# Designing a minibinder against a Bradyrhizobium outer membrane protein

Target, an outer membrane protein from Bradyrhizobium sp.: AAQGNWTDVKSSNASSAAFAAGITDNTKTDAIGLFTGQIGYAWGNVLWYVKGGAAVAHNKYTGTANAAAPVAVGTLLDSASETRWGGTVGTGVEFGFAPNWSVAVEYDHLFMGSRDITFPATAIVNARVDTIKQDIDMATVRVNYRFGGPAAARY

Starting binder: DDEGYLTLTIDIVFIKDNNDSTIKVTVTAEYIEYDGGKKKKLTAKQESEYPVPDDDDLIYIIVRAIIQAIELVEIVLILALRQ

In silico complex, binder last:
Amino acid sequence: AAQGNWTDVKSSNASSAAFAAGITDNTKTDAIGLFTGQIGYAWGNVLWYVKGGAAVAHNKYTGTANAAAPVAVGTLLDSASETRWGGTVGTGVEFGFAPNWSVAVEYDHLFMGSRDITFPATAIVNARVDTIKQDIDMATVRVNYRFGGPAAARY
Amino acid sequence: DDEGYLTLTIDIVFIKDNNDSTIKVTVTAEYIEYDGGKKKKLTAKQESEYPVPDDDDLIYIIVRAIIQAIELVEIVLILALRQ
């Protein structure tokens, strides 16, 4: 059975907003896209490659009440979302270690920059602006098995 | 007579901004089969998000991802047999 999403723990940082004393800012990045070109070199059963291009991330932000707020801790005070573009560079190696089997390891760095994020006013809190700088590092391991095909088919 | 792929992917993503520093681990098992020109695709995915850990906790996260990967492969194979 799947062991699901036990781990929705999020870290938080001090807010610089006008209603700062009672608000904890939270960030969730819920989508990441890479639009890259790559150049590789193959020898034997090894492929090494580098890639570069554009990256896009979709971020959701919430402000929640903390112990200093006049409302219950965890109360949603405001929210914002945005999609930002940045650049990416990466490299990886793919290795065919047996007939019909391969493994790949890839590392990517995403330079997402800084954006001013406006949190609109709600019934509870005034509008505020927060400047958010984002960097993303990605490591990927992929194992692939091909079945049913001709034995000559290889990674 | 059918061809296909079984793919297991572990993505470890460090997301840092001035509000949060988090690590997101996504484990994906994907089964693709081409049966008589028809594509059959099954995917099982499990996503976990953690605060940035110290070194000992990172090893635990990686081990947990491997265990989850084995479980997800089993799930997609069972589902493939039921179709």

All structures and binding effects described here are computed, and none has been measured.

## The binder's first strand and its surroundings

The first candidate, I10A/D20N, is expected to make little difference, so the starting design remains the running best. Binder position 10, in the first strand, hydrogen-bonds backbone to backbone with target V141, which alanine does as well as isoleucine. Position 20, in the second strand, only grazes the target before and after.

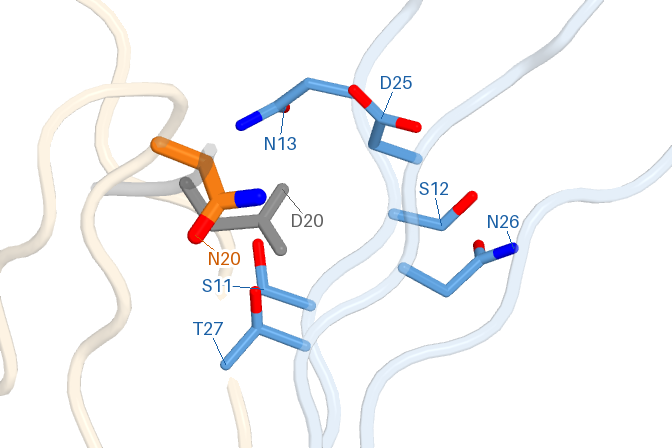
D20N near target N13, N26 and T27, with the old side chain gray, the new one orange and target residues blue. In every panel, a dashed line is a polar contact in that particular model; the text counts only contacts that most of the models share.

T7S/N18Y is expected to hurt badly. Serine keeps the hydrogen bond to target N144 but, lacking threonine's methyl group, no longer packs against target R142. In the binder's loop, N18 hydrogen-bonds to the backbone of target T131 and K133 and rests against target I132, whereas tyrosine hardly makes contact. Binder D17 also loses target I132. The loop may be the larger loss, though the edits are not separated.

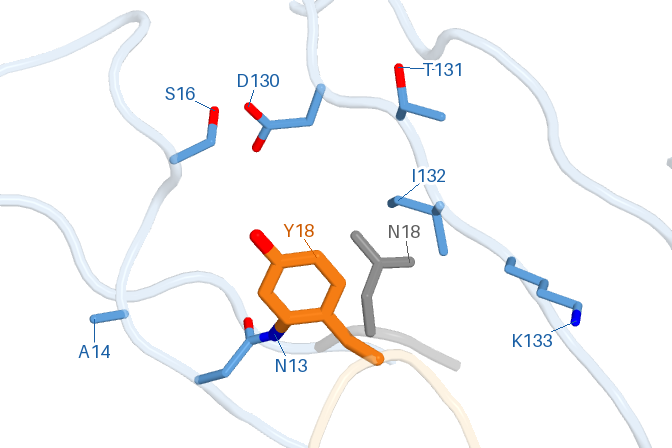
N18Y beside target T131, I132 and K133.

With L6Y/E71Q, predicted binding suffers. Tyrosine keeps the backbone bond to target Y145 and adds packing on target F147, while binder position 71, in the helix, has no steady target contact either way. These contacts do not explain the decline.

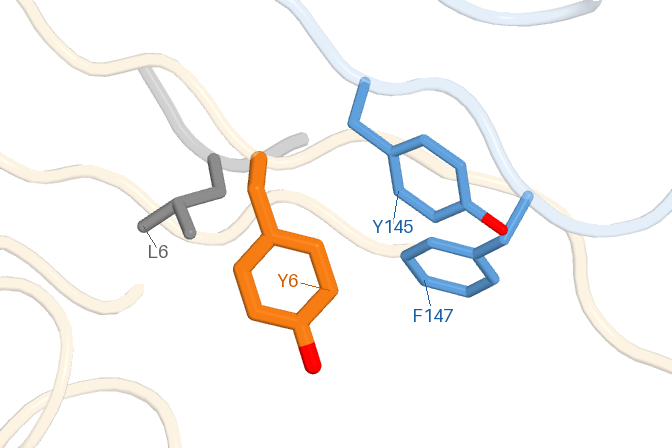
L6Y with target Y145 and F147.

I10E/E49I is expected to do serious harm. No reliable bound arrangement emerges, so the new contacts are unknown. The original E49, in the binder's third strand, only skims the target. Since alanine is tolerated at position 10, the trouble could be the charge introduced there, or it could lie with E49I.

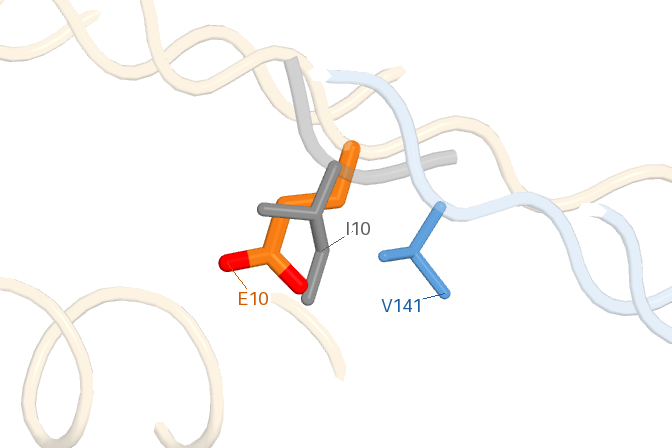
I10E near target V141, with the variant laid onto the earlier design's pose.

A large setback is also predicted for V13R/I15F. Arginine still packs on target M138, but phenylalanine keeps only target I136 of isoleucine's three partners, losing T29 and Q134. The binder shifts, its D11 loses a hydrogen bond to target T140, and its D17 and N18 leave target I132. The larger side chains may fit poorly here.

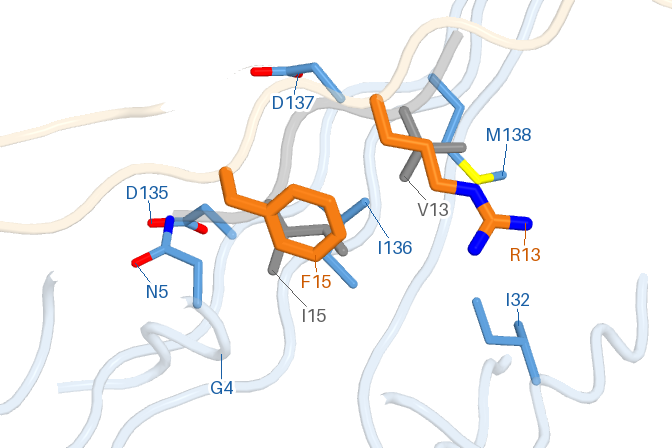
V13R and I15F with target I32, I136 and M138.

D2N/E71Q is expected to hurt severely. Binder D2, near the start of the chain, just brushes target F147 and G148, and the variant cannot be placed with confidence. Both edits remove a negative charge, but such sparse contacts leave the result unexplained.

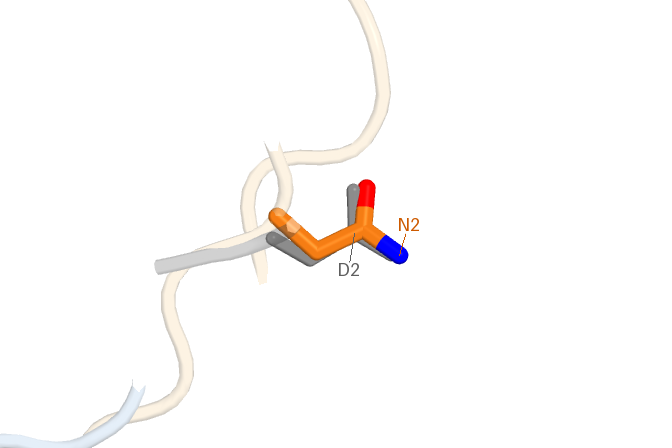
D2N laid onto the earlier design's pose, with no target residue close enough to draw.

## The strand opposite target F147 and D137

G4A/K16R is expected to help, and it becomes the running best. Alanine preserves glycine's backbone bond to target F147 and adds a methyl group that packs on the ring, which binder L6 now touches too. Arginine keeps the backbone bond to target D135 and gains a salt bridge to target D137, plausibly through its longer reach. Either edit, or both, could supply the gain.

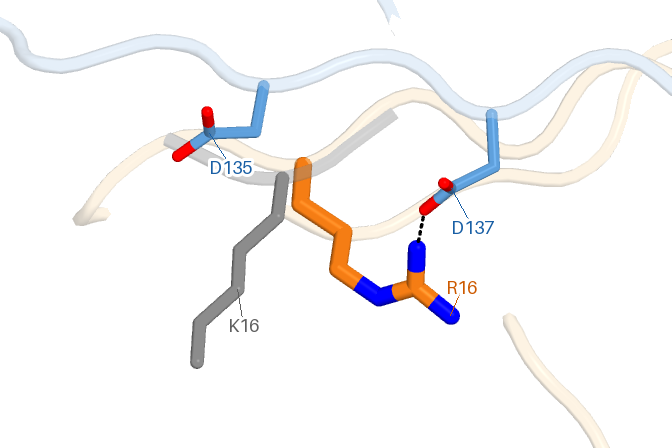
K16R with target D135 and D137.

A4W/F14Y is expected to hurt. Tryptophan still bonds to and packs on target F147, but binder L6 and Y31 lose that residue, suggesting that the large ring crowds them out. Tyrosine at 14 retains its backbone bond to target D137 and adds packing there, yet the pair is a net loss.

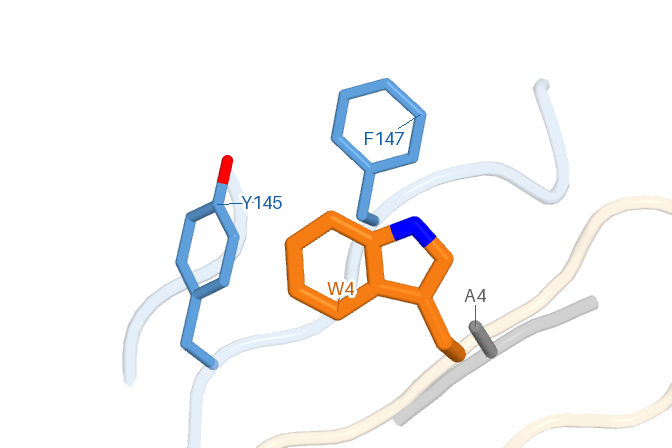
A4W with target Y145 and F147.

## The middle of the strand and the nearby loop

Predicted binding holds steady with T9G/D11Q, which is not carried forward. Binder position 9 makes only glancing contact as threonine or glycine. Glutamine at 11 keeps aspartate's hydrogen bond to target T140 and adds some packing, so the charge appears dispensable.

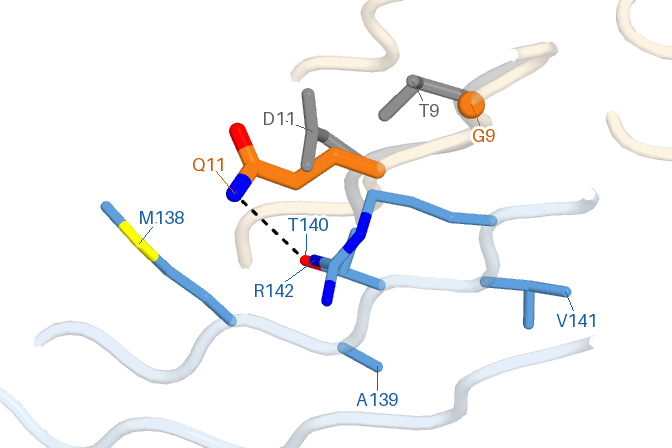
T9G and D11Q opposite target T140, V141 and R142.

E3K/N18E is expected to hurt greatly. The variant has no dependable placement on the target. Lysine puts a positive charge where E3 forms a salt bridge with target R146, and glutamate lacks the amide NH₂ that N18 can offer the target backbone. Either change could be responsible.

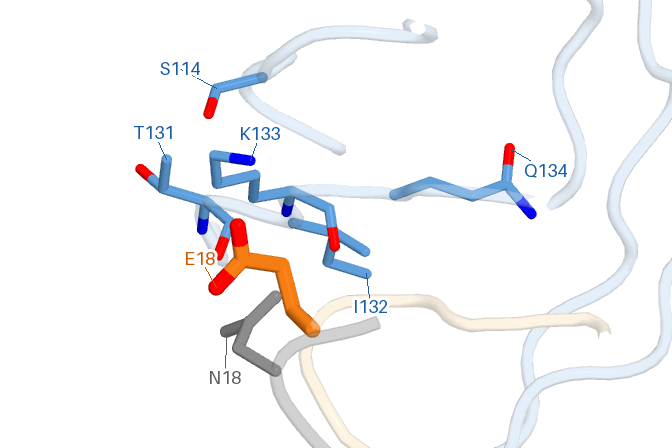
N18E near target T131, I132 and K133, with the variant laid onto the earlier design's pose.

For I15Q/K24R, the prediction is a steep drop. Glutamine trades isoleucine's packing on target T29 and I136 for a hydrogen bond to T29. In the binder's second strand, arginine at 24 keeps lysine's bond to the backbone of target T29. The lost nonpolar packing is therefore the likelier cause.

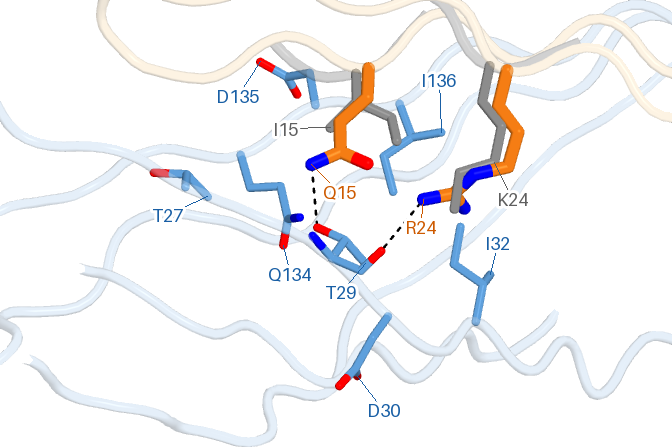
I15Q and K24R around target T29 and I136.

Y5T/I15S is expected to weaken binding. Threonine still packs on target R146, but the small serine leaves target T29 and I136 and touches target V9 instead. Binder L6 also loses target F147. Together with the phenylalanine and glutamine results, this suggests that position 15 needs isoleucine's shape as well as its nonpolar character.

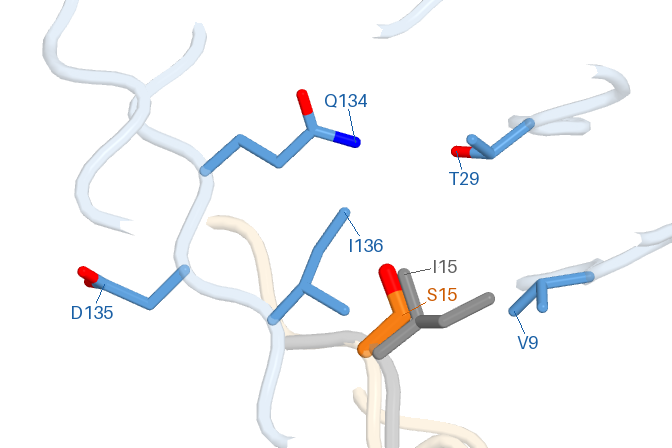
I15S with target V9, T29 and I136.

D11S/D20L should neither help nor hurt, and the running best stands. Serine, like aspartate and glutamine, hydrogen-bonds to target T140. In the running best, D20 packs on target N26 and bonds to the backbone of target T27. Leucine gives up both with no net predicted cost, so these contacts seem to matter little.

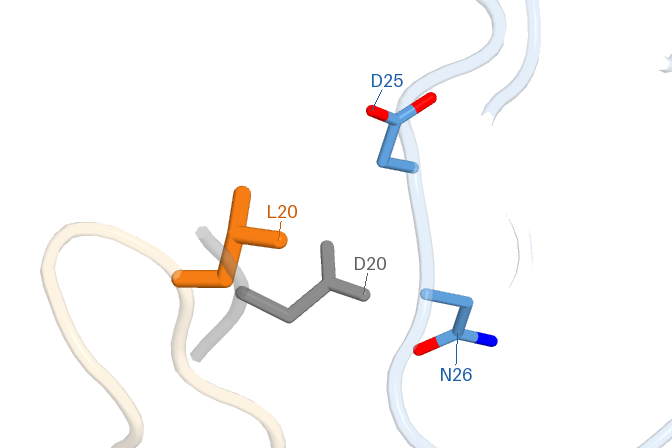
D20L near target D25 and N26, with the old binder laid onto the new pose.

## From target T27 back along the paired strands

F14H/D17W is expected to help and takes over as the running best, keeping G4A/K16R. Histidine maintains the backbone bond to target D137. At the end of the binder's first strand, tryptophan retains packing on target T27, I132 and Q134, adds K28, and replaces a hydrogen bond to T27 with one to T29. Its broad ring and NH donor plausibly suit this patch, although F14H may contribute.

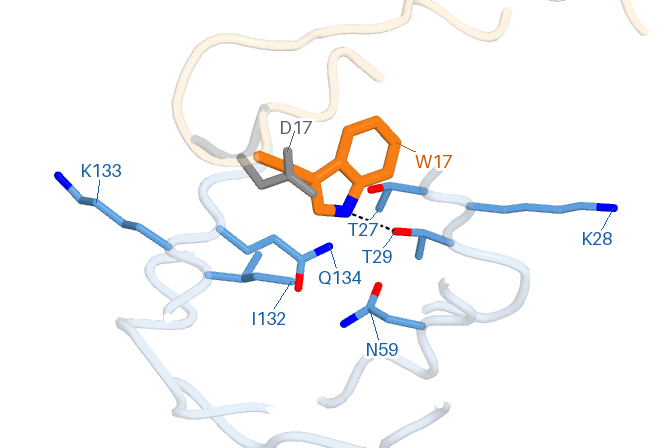
D17W among target T27, K28, T29, I132 and Q134.

R16N/Y31R is expected to hurt. Asparagine keeps the backbone bond to target D135 and packs against it, but cannot form the salt bridge to target D137. Arginine at 31, in the binder's second strand, still touches target F147. The missing bridge is a plausible cause, as is the loss of an aromatic partner for F147.

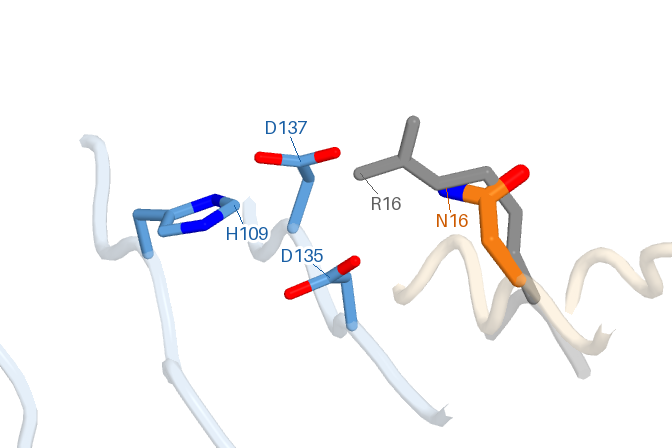
R16N with target H109, D135 and D137.

L8I/L77F leaves predicted binding essentially unchanged and is not kept. Isoleucine makes the same backbone bond to target V143 as leucine. Phenylalanine in the binder's helix turns a faint touch on target F147 into packing, without evident benefit.

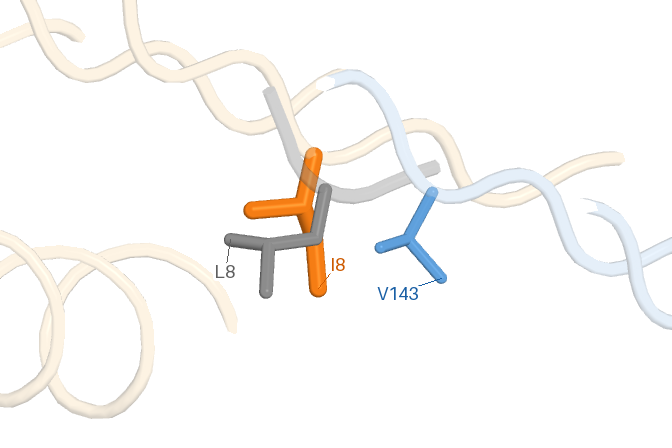
L8I beside target V143.

## The whole interface

The overall best design carries G4A/F14H/K16R/D17W. It is expected to bind far better than the starting design, and its interface is modelled with confidence.

Final binder: DDEAYLTLTIDIVHIRWNNDSTIKVTVTAEYIEYDGGKKKKLTAKQESEYPVPDDDDLIYIIVRAIIQAIELVEIVLILALRQ

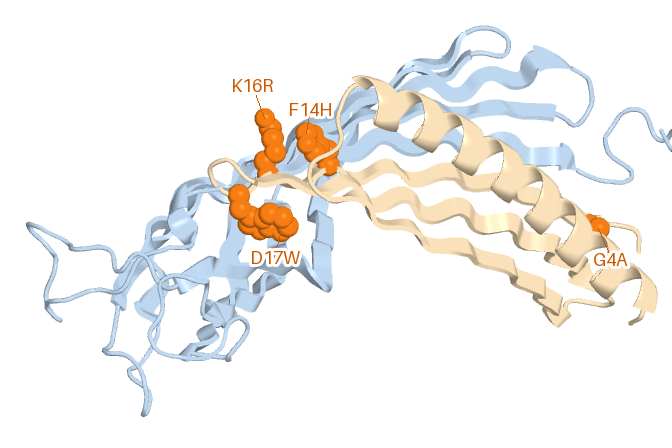
The final complex, with the target pale blue, the binder pale orange and side chains that differ from the start as orange spheres.

The predictions favor a binder strand whose even positions from 4 to 16 pair, backbone to backbone, with the target's odd positions from F147 to D135. Because most edits come in untested combinations with a partner, the side-chain preferences are inferences.

At one end, the predictions favor an acidic binder residue 3 opposite target R146 and a small alanine at 4, which leaves room for binder L6 and Y31 around target F147. At the other, they favor isoleucine at 15 against target T29 and I136, arginine at 16 for target D137, tryptophan at 17 (accompanied by histidine at 14), and asparagine at 18 for the backbone of target T131 and K133. Binder position 11 accepts several polar side chains, and positions 8, 9, 20 and 77 tolerate the substitutions tried.

The predictions argue against bulk at binder position 4, glutamate at 10, a reversed charge at 3, and replacing I15 or N18. They also counsel caution with binder D2 and E71, whose edits accompany losses despite little contact with the target.